Engineer: The target is a Rap1a immunity protein domain-containing protein from Massilia: MRGLILLGLAVAVPCFAQPAWDGPWMTGERLLKMVTFRPDVKNNFDLTPEEYLESERARAYINGVHDTTEGRGWCYSQRYHPGPEALLDDVLVGLRKLPPQQLKRNAGDLIVEIWGRKWPCADRRKQR

The starting antibody Fv, numbered sequentially along each chain, is: VH: EVQLVESGGGLVQPGGSLRLSCAASGFTISDAIIHWVRQAPGKGLEWVGWINPDDGRTNYADSVKGRFTISADTSKNTAYLQMNSLRAEDTAVYYCARTKVGPPFAPDHSRHIDYWGQGTLVTVSS VL: DIQMTQSPSSLSASVGDRVTITCRASQDIEIFLAWYQQKPGKAPKLLIYSATRLQSGVPSRFSGSGSGTDFTLTISSLQPEDFATYYCQQGYGFPWTFGQGTKVEIK

This is the structural model for those sequences.
Amino acid sequence: MRGLILLGLAVAVPCFAQPAWDGPWMTGERLLKMVTFRPDVKNNFDLTPEEYLESERARAYINGVHDTTEGRGWCYSQRYHPGPEALLDDVLVGLRKLPPQQLKRNAGDLIVEIWGRKWPCADRRKQR
Amino acid sequence: EVQLVESGGGLVQPGGSLRLSCAASGFTISDAIIHWVRQAPGKGLEWVGWINPDDGRTNYADSVKGRFTISADTSKNTAYLQMNSLRAEDTAVYYCARTKVGPPFAPDHSRHIDYWGQGTLVTVSS
Amino acid sequence: DIQMTQSPSSLSASVGDRVTITCRASQDIEIFLAWYQQKPGKAPKLLIYSATRLQSGVPSRFSGSGSGTDFTLTISSLQPEDFATYYCQQGYGFPWTFGQGTKVEIK
């Protein structure tokens, strides 16, 4: 006994998956490239105008992640309140440690994970 | 307080030499780029060159290349402009000036001058 | 070399006037433009860097705009201490070059 299968109906795909080019606007790989400098660069004066602008765009991206994600995967604490430079350094060091396949991920997610390991949120269940 | 004080200006004959000093206080010159910028009487500003006192690298405008030498003594927190083979068109007020620098991934303050000295007058005339 | 052309070369204005000075680069310099103020017998003073960013301690009546080749310095309400010569400077490439200056005088 075989059940009847309704044929000929166009089935709309219920998942509205975006094309591959609609993935993250910033990957860890791209962010890392934007902040990787020539060996002879000692300070920001040594940068070409293009390198300077790329590093500024990278910093702006990281600052945006900071402003939108504190309390949502990483936290300031009463004992430790890292400054902007410490947070930026943690991103650079953290990205350089990642294997290439991880660097293909969303840079914002990677930053939150990097900061979350060093600056974890306290157990918030006690506040309820 | 940041200060840059130029000295050593004066009257010199064409073909002569003069050495200017730029004494810095309120910061360590090896943490900055030191520029020389000149202004002829009644004229605009002309960049002469820079030194990175941390490593001794220099750059010069074509109009002075081969005649002027910029140096620094970090132990005295002072930069110098040695001017040789002076010409009448070198007559100007000479400013030393600072560009702050930071790590390659730092705020955008490495493409302008944030502090100028008061200047010292060099007059080249027969 | 990158040539910087300021306009006007001089202007007369009264206290309270809105003053606009333009600076044009001979090639695309992106945002790498600074504005300086120089009073007679004094050294230049930084006002604006990176085309639009106000230097610390500079009054908010000063503002900068533009990118690429065309840049503007605006003084929204001219004060007695603003009578000076103003210079633009490109920091895109060496040699760093300055505009010829704009002298703002009392009307």

Analyst: All structures and outcomes here are computed predictions, with no experiments behind them.

Engineer: With H: and L: marking heavy and light chain residues, and target residues unprefixed, how do tyrosine in place of H:Asp55 and asparagine in place of L:Phe94 alter recognition?

Analyst: Predicted recognition worsens greatly, so the starting design remains the running best. H:Asp55 in CDR-H2 forms a salt bridge with Lys42, and L:Phe94 in CDR-L3 packs against Phe45. The variant has no reliable placement, and neither change can be blamed alone.

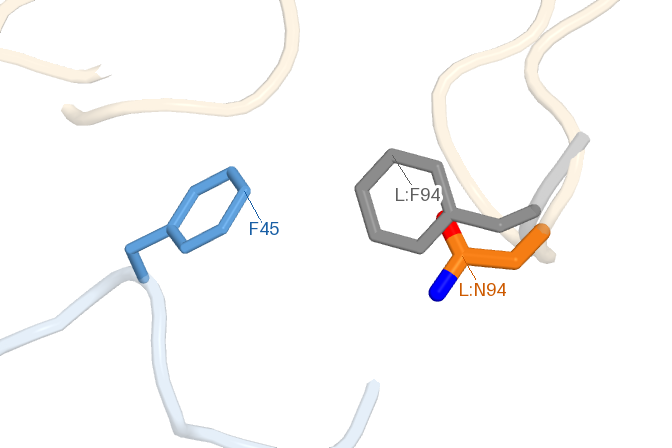
Asparagine in place of L:Phe94 near Phe45, overlaid on the earlier pose, with the old side chain gray, the new orange and target residues blue. Here and below, any dashes link polar atoms that lie close in one sampled model; the discussion ignores those that don't recur across predictions.

Engineer: What's the effect of phenylalanine in place of H:Arg111?

Analyst: Positive, as predicted, making this the running best. The CDR-H3 arginine hydrogen-bonds to the Leu47 backbone and touches Pro49. Phenylalanine gives up that bond but rests against both Pro49 and Tyr52. An uncharged residue may suit this ring-lined patch better, though neighbouring contacts also shift.

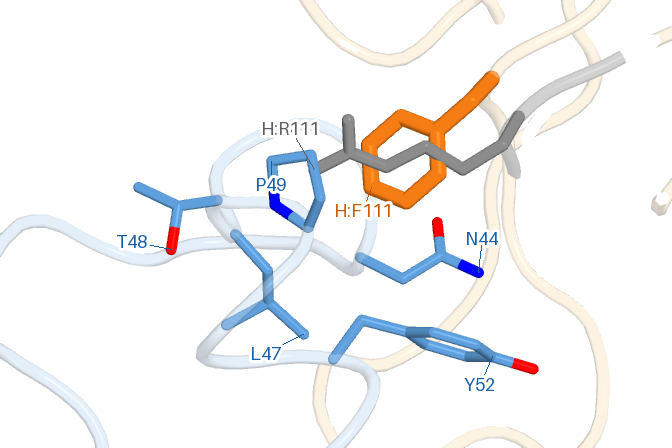
Phenylalanine in place of H:Arg111, with Leu47, Pro49 and Tyr52.

Engineer: Would a design with arginine in place of L:Glu30 improve our hit?

Analyst: Yes, a predicted improvement, and we keep it. Both residues touch Leu53 from CDR-L1, but arginine adds a salt bridge to Glu50, despite lying near the positive Arg57. Removing a negative charge near Glu50 plausibly helps.

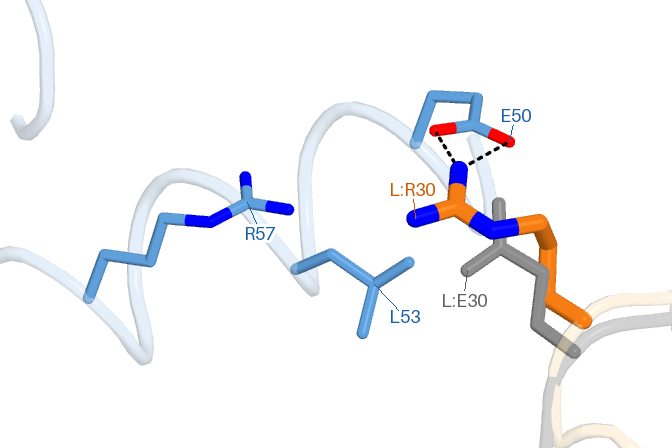
Arginine in place of L:Glu30, with Glu50, Leu53 and Arg57.

Engineer: Hypothetically, would threonine in place of H:Asp108 make binding worse or better?

Analyst: Neither, by prediction, so aspartate stays. This CDR-H3 position hydrogen-bonds to Asn44 through its backbone, which threonine does equally well.

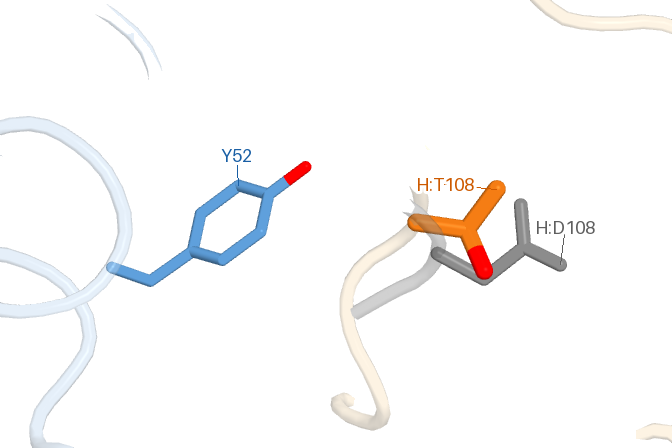
Threonine in place of H:Asp108, with Tyr52.

Engineer: With methionine in place of H:Ile33 and tyrosine in place of H:Gly102, would the binder hold on more firmly?

Analyst: No, it's expected to hold about as firmly, and neither is kept. Methionine in CDR-H1 meets Phe45 as isoleucine does. Tyrosine in CDR-H3 preserves glycine's backbone hydrogen bonds to Asn44 and also leans on that residue, without evident benefit.

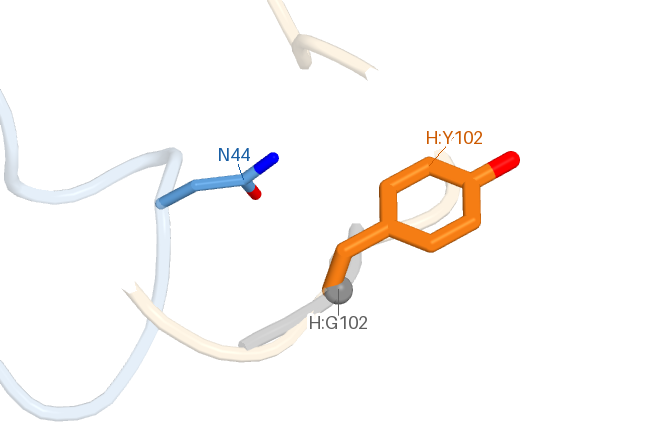
Tyrosine in place of H:Gly102, with Asn44.

Engineer: Do arginine in place of H:Ile33 and leucine in place of H:Asp55 improve binding, or are they a liability?

Analyst: Together they're a severe predicted liability, and we drop them. In the running best, H:Ile33 packs against Phe45 while H:Asp55 only grazes Lys42. The variant finds no dependable pose. A charge beside Phe45 could be costly, but both designs that replace H:Asp55 fare badly, so that loss may matter too.

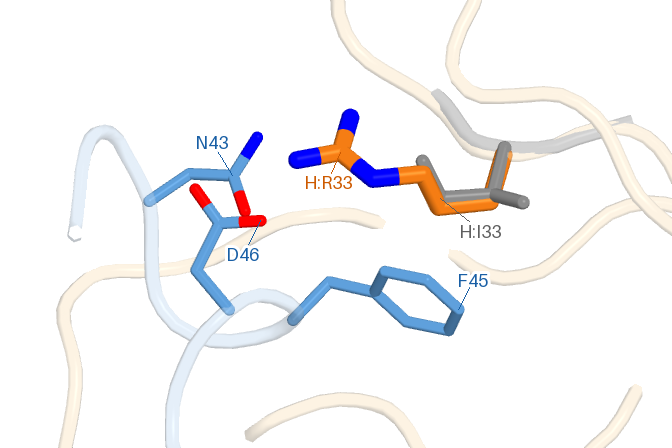
Arginine in place of H:Ile33, overlaid on the earlier pose, with Asn43, Phe45 and Asp46.

Engineer: How do asparagine in place of H:His109 and alanine in place of H:Ser110 alter recognition?

Analyst: Modelled recognition improves, and both join the running best. Asparagine keeps histidine's contact with Tyr52. Alanine trades serine's hydrogen bond to Asn44 for packing against it, and still touches Phe45. Compact side chains may fit this stretch of CDR-H3 better, but the credit belongs to the pair.

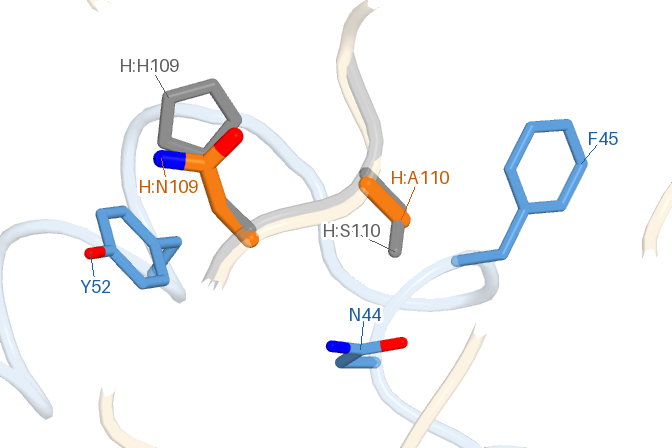
Asparagine in place of H:His109 and alanine in place of H:Ser110, with Asn44, Phe45 and Tyr52.

Engineer: What does tyrosine in place of L:Arg30 do to binding?

Analyst: Neutral, in the prediction, so arginine stays. Tyrosine still touches Leu53, shedding both the Glu50 salt bridge and the like-charge approach to Arg57. Elsewhere, H:Asn109 gains a hydrogen bond to Tyr52 and L:Trp96 loses contact with Phe45. The earlier gain may therefore owe more to removing glutamate than to forming the bridge.

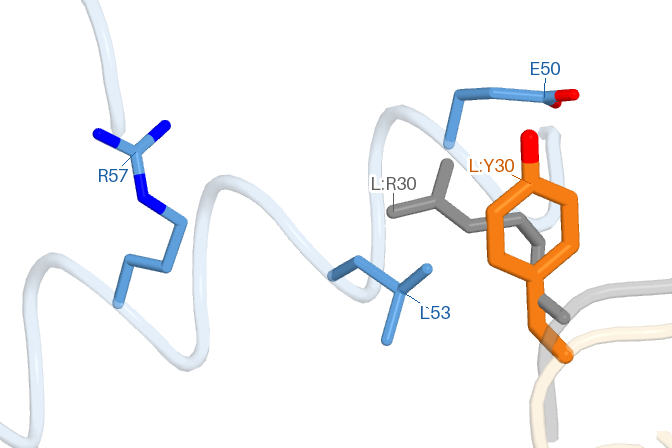
Tyrosine in place of L:Arg30, with Glu50, Leu53 and Arg57.

Engineer: Would switching to tyrosine in place of H:Asn109 improve our hit?

Analyst: No, it's a predicted setback, and asparagine stays. Both residues touch Tyr52, but with tyrosine, H:Pro107 loses its backbone hydrogen bond to Tyr52. The larger ring may nudge the loop out of position.

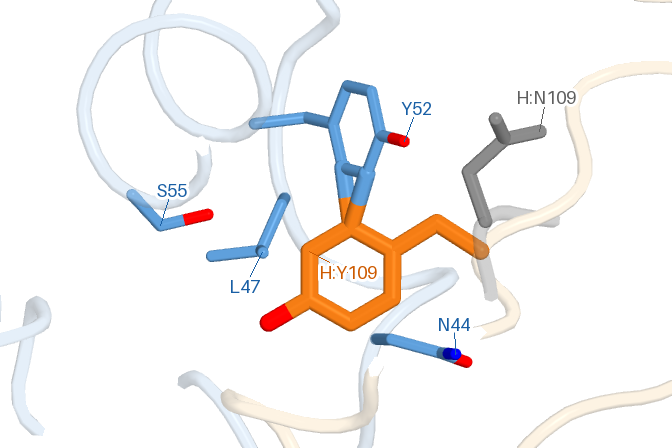
Tyrosine in place of H:Asn109, with Asn44, Leu47, Tyr52 and Ser55.

Engineer: Would phenylalanine in place of L:Tyr92 make the binder worse or better?

Analyst: Neither is predicted, so tyrosine remains. This CDR-L3 residue packs against Pro49 and Glu50 and hydrogen-bonds to the latter. Phenylalanine lacks the hydroxyl and keeps only Pro49, suggesting that the Glu50 contacts are dispensable.

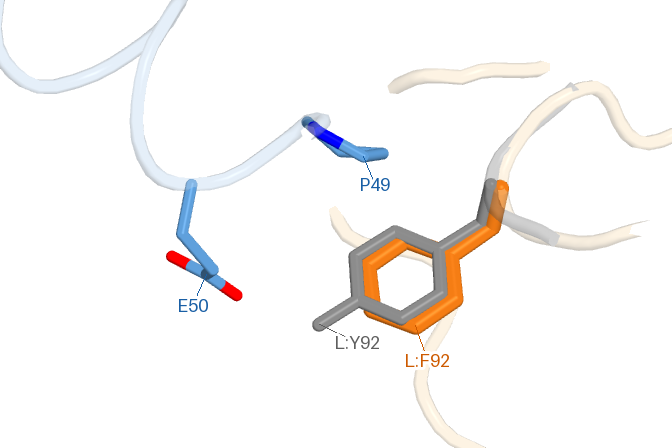
Phenylalanine in place of L:Tyr92, with Pro49 and Glu50.

Engineer: Would methionine in place of H:Ile33 with phenylalanine in place of H:Pro107 give a firmer hold?

Analyst: No, the expected hold is less firm, and neither is kept. Methionine still meets Phe45. Phenylalanine in CDR-H3 retains the backbone bond to Tyr52 but loses proline's packing against Arg59. H:His35 and H:Thr99 now reach Phe45, while L:Ile31 leaves Leu53. Since methionine appears in an earlier neutral pair, phenylalanine is the likelier cause, though it isn't tested alone.

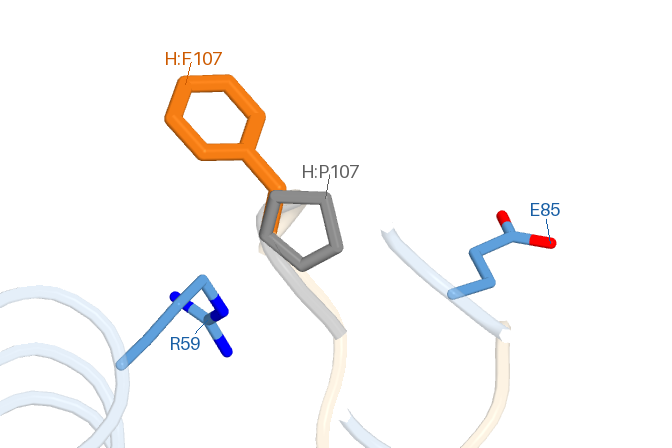
Phenylalanine in place of H:Pro107, with Arg59 and Glu85.

Engineer: Are tyrosine in place of H:Phe111 and tyrosine in place of L:Arg53 a help or a liability?

Analyst: Neither; the pair is predicted to be neutral and isn't kept. H:Tyr111 retains the packing against Thr48, Pro49 and Tyr52 and adds hydrogen bonds to the Leu47 and Thr48 backbones. In CDR-L2, the salt bridge from L:Arg53 to Glu56 disappears with no steady replacement. A gain and a loss may cancel, or both may be minor.

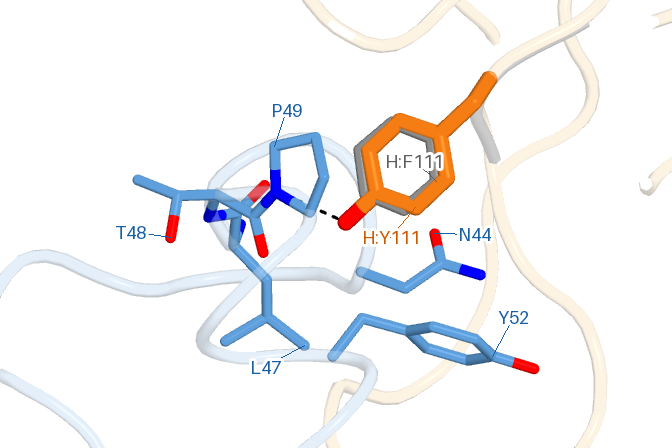
Tyrosine in place of H:Phe111, with Leu47, Thr48, Pro49 and Tyr52.

Engineer: How do alanine in place of H:Val101 and tryptophan in place of H:Phe111 alter recognition?

Analyst: Predicted recognition worsens, so the running best stands. Valine in CDR-H3 touches Asn43 and Phe45, whereas alanine reaches only Asn43. Tryptophan keeps phenylalanine's contacts and adds Leu47. Thinner packing around Phe45 or crowding by the larger ring could be responsible.

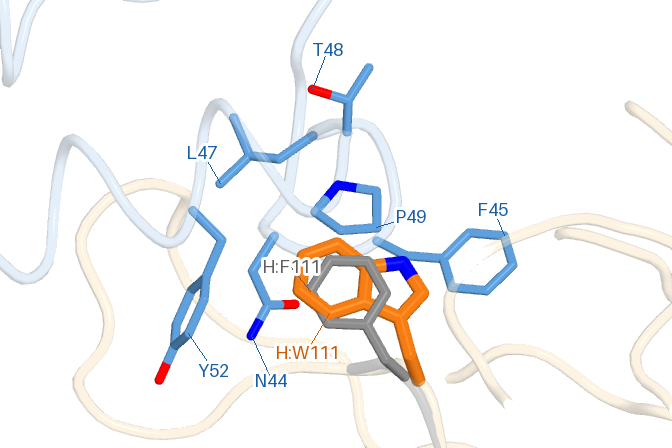
Tryptophan in place of H:Phe111, with Leu47, Thr48, Pro49 and Tyr52.

Engineer: What's the effect of glutamine in place of L:Phe94?

Analyst: Neutral, as modelled, and phenylalanine stays. Glutamine only brushes Phe45, where the ring packs against it, so the ring appears optional. That casts more suspicion on replacing H:Asp55 in the first design, although asparagine and glutamine needn't behave alike.

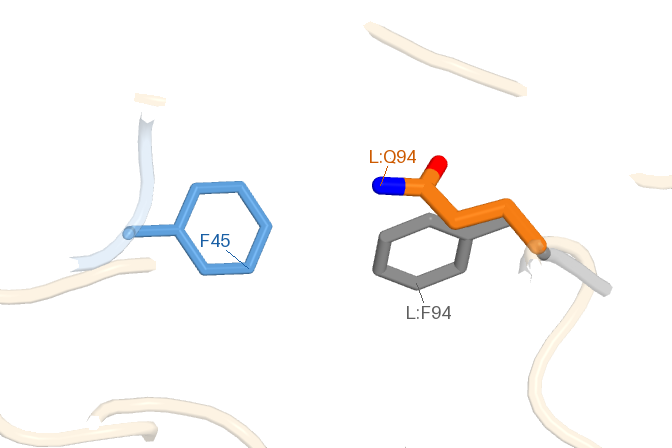
Glutamine in place of L:Phe94, with Phe45.

Engineer: Would arginine in place of H:Gly102 with leucine in place of H:Phe105 improve our hit?

Analyst: No, it's predicted to be a lateral move, so we keep neither. Arginine preserves the backbone bonds to Asn44. Leucine in CDR-H3 still fits against the hydrophobic Val35, Phe37, Leu88 and Leu92, exchanging phenylalanine's packing on Ser55 and Arg59 for a backbone hydrogen bond to Arg59. This pocket seems to accept either nonpolar side chain.

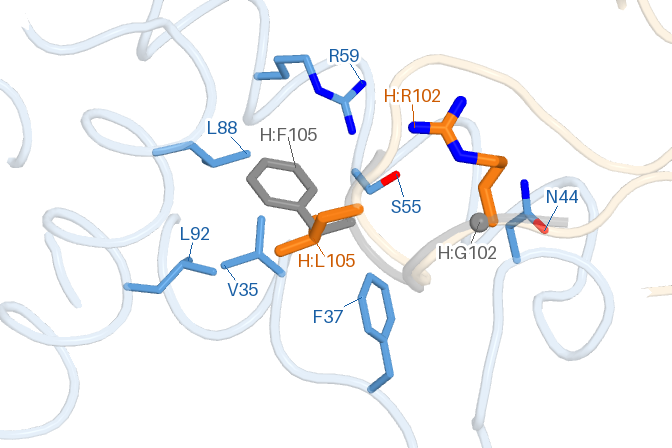
Arginine in place of H:Gly102 and leucine in place of H:Phe105, with Val35, Phe37, Asn44, Arg59, Leu88 and Leu92.

Engineer: Hypothetically, would asparagine in place of H:Phe111 be worse or better?

Analyst: Neither, for predicted binding, and phenylalanine remains. Asparagine gives up the packing against Thr48 and Tyr52 and scarcely reaches Pro49. The earlier gain here may thus come from removing arginine more than from adding a ring.

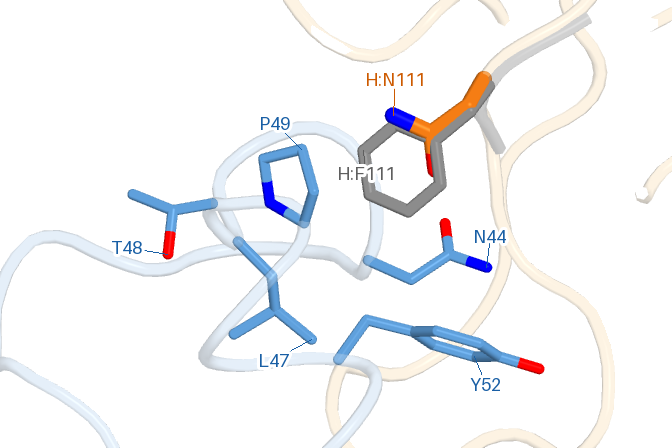
Asparagine in place of H:Phe111, with Thr48, Pro49 and Tyr52.

Engineer: Would valine in place of H:Ile33 with arginine in place of H:Pro107 hold the target more firmly?

Analyst: No, about as firmly by prediction, and neither is kept. Valine maintains the Phe45 contact. Arginine keeps the backbone bond to Tyr52 and loses the Arg59 packing, just as phenylalanine does, so that loss alone doesn't explain the phenylalanine design's setback.

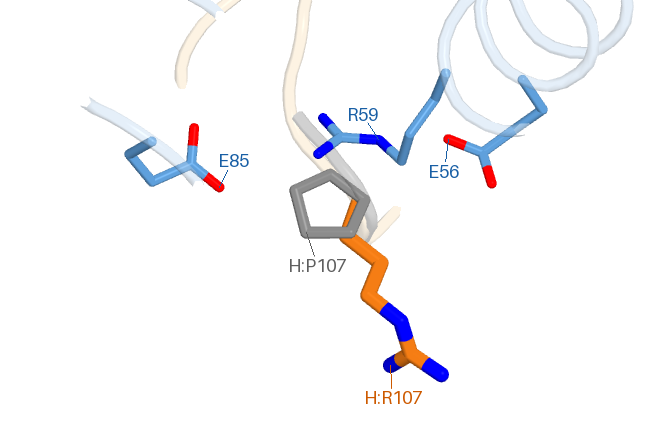
Arginine in place of H:Pro107, with Glu56, Arg59 and Glu85.

Engineer: Which design is best overall?

Analyst: The one combining H:Asn109, H:Ala110, H:Phe111 and L:Arg30. It has a confidently modelled interface and is predicted to bind far better than the start.

Its sequence is: VH: EVQLVESGGGLVQPGGSLRLSCAASGFTISDAIIHWVRQAPGKGLEWVGWINPDDGRTNYADSVKGRFTISADTSKNTAYLQMNSLRAEDTAVYYCARTKVGPPFAPDNAFHIDYWGQGTLVTVSS VL: DIQMTQSPSSLSASVGDRVTITCRASQDIRIFLAWYQQKPGKAPKLLIYSATRLQSGVPSRFSGSGSGTDFTLTISSLQPEDFATYYCQQGYGFPWTFGQGTKVEIK

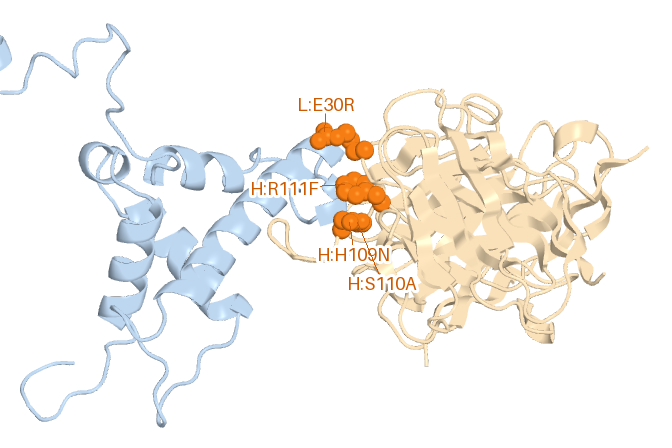
The final complex, with the target pale blue, the binder pale orange and changed side chains as orange spheres.

Engineer: What does this target want from a binder?

Analyst: The predictions favor nonpolar packing around Phe45, supplied by H:Ile33, H:Trp50, H:Val101, H:Ala110, L:Trp96 and the more replaceable L:Phe94. They favor phenylalanine or leucine at H:105 for the hydrophobic pocket, and a CDR-H3 backbone that hydrogen-bonds to Asn44, Tyr52 and Arg59, with latitude in the side chains at H:102 and H:108.

Along the helix bearing Pro49, Tyr52 and Leu53, L:Phe32 supplies packing, and the predictions favor compact residues at H:109 and H:110, an uncharged one at H:111, and arginine or tyrosine at L:30. H:Asp55 and H:Arg57 pair with Lys42 and Asp46, and are best left in place.

They argue against glutamate at L:30, arginine at H:111 and tyrosine at H:109. Replacing H:Asp55, arginine at H:33, asparagine at L:94, phenylalanine at H:107, and alanine at H:101 with tryptophan at H:111 also look risky, though that evidence comes only from paired changes.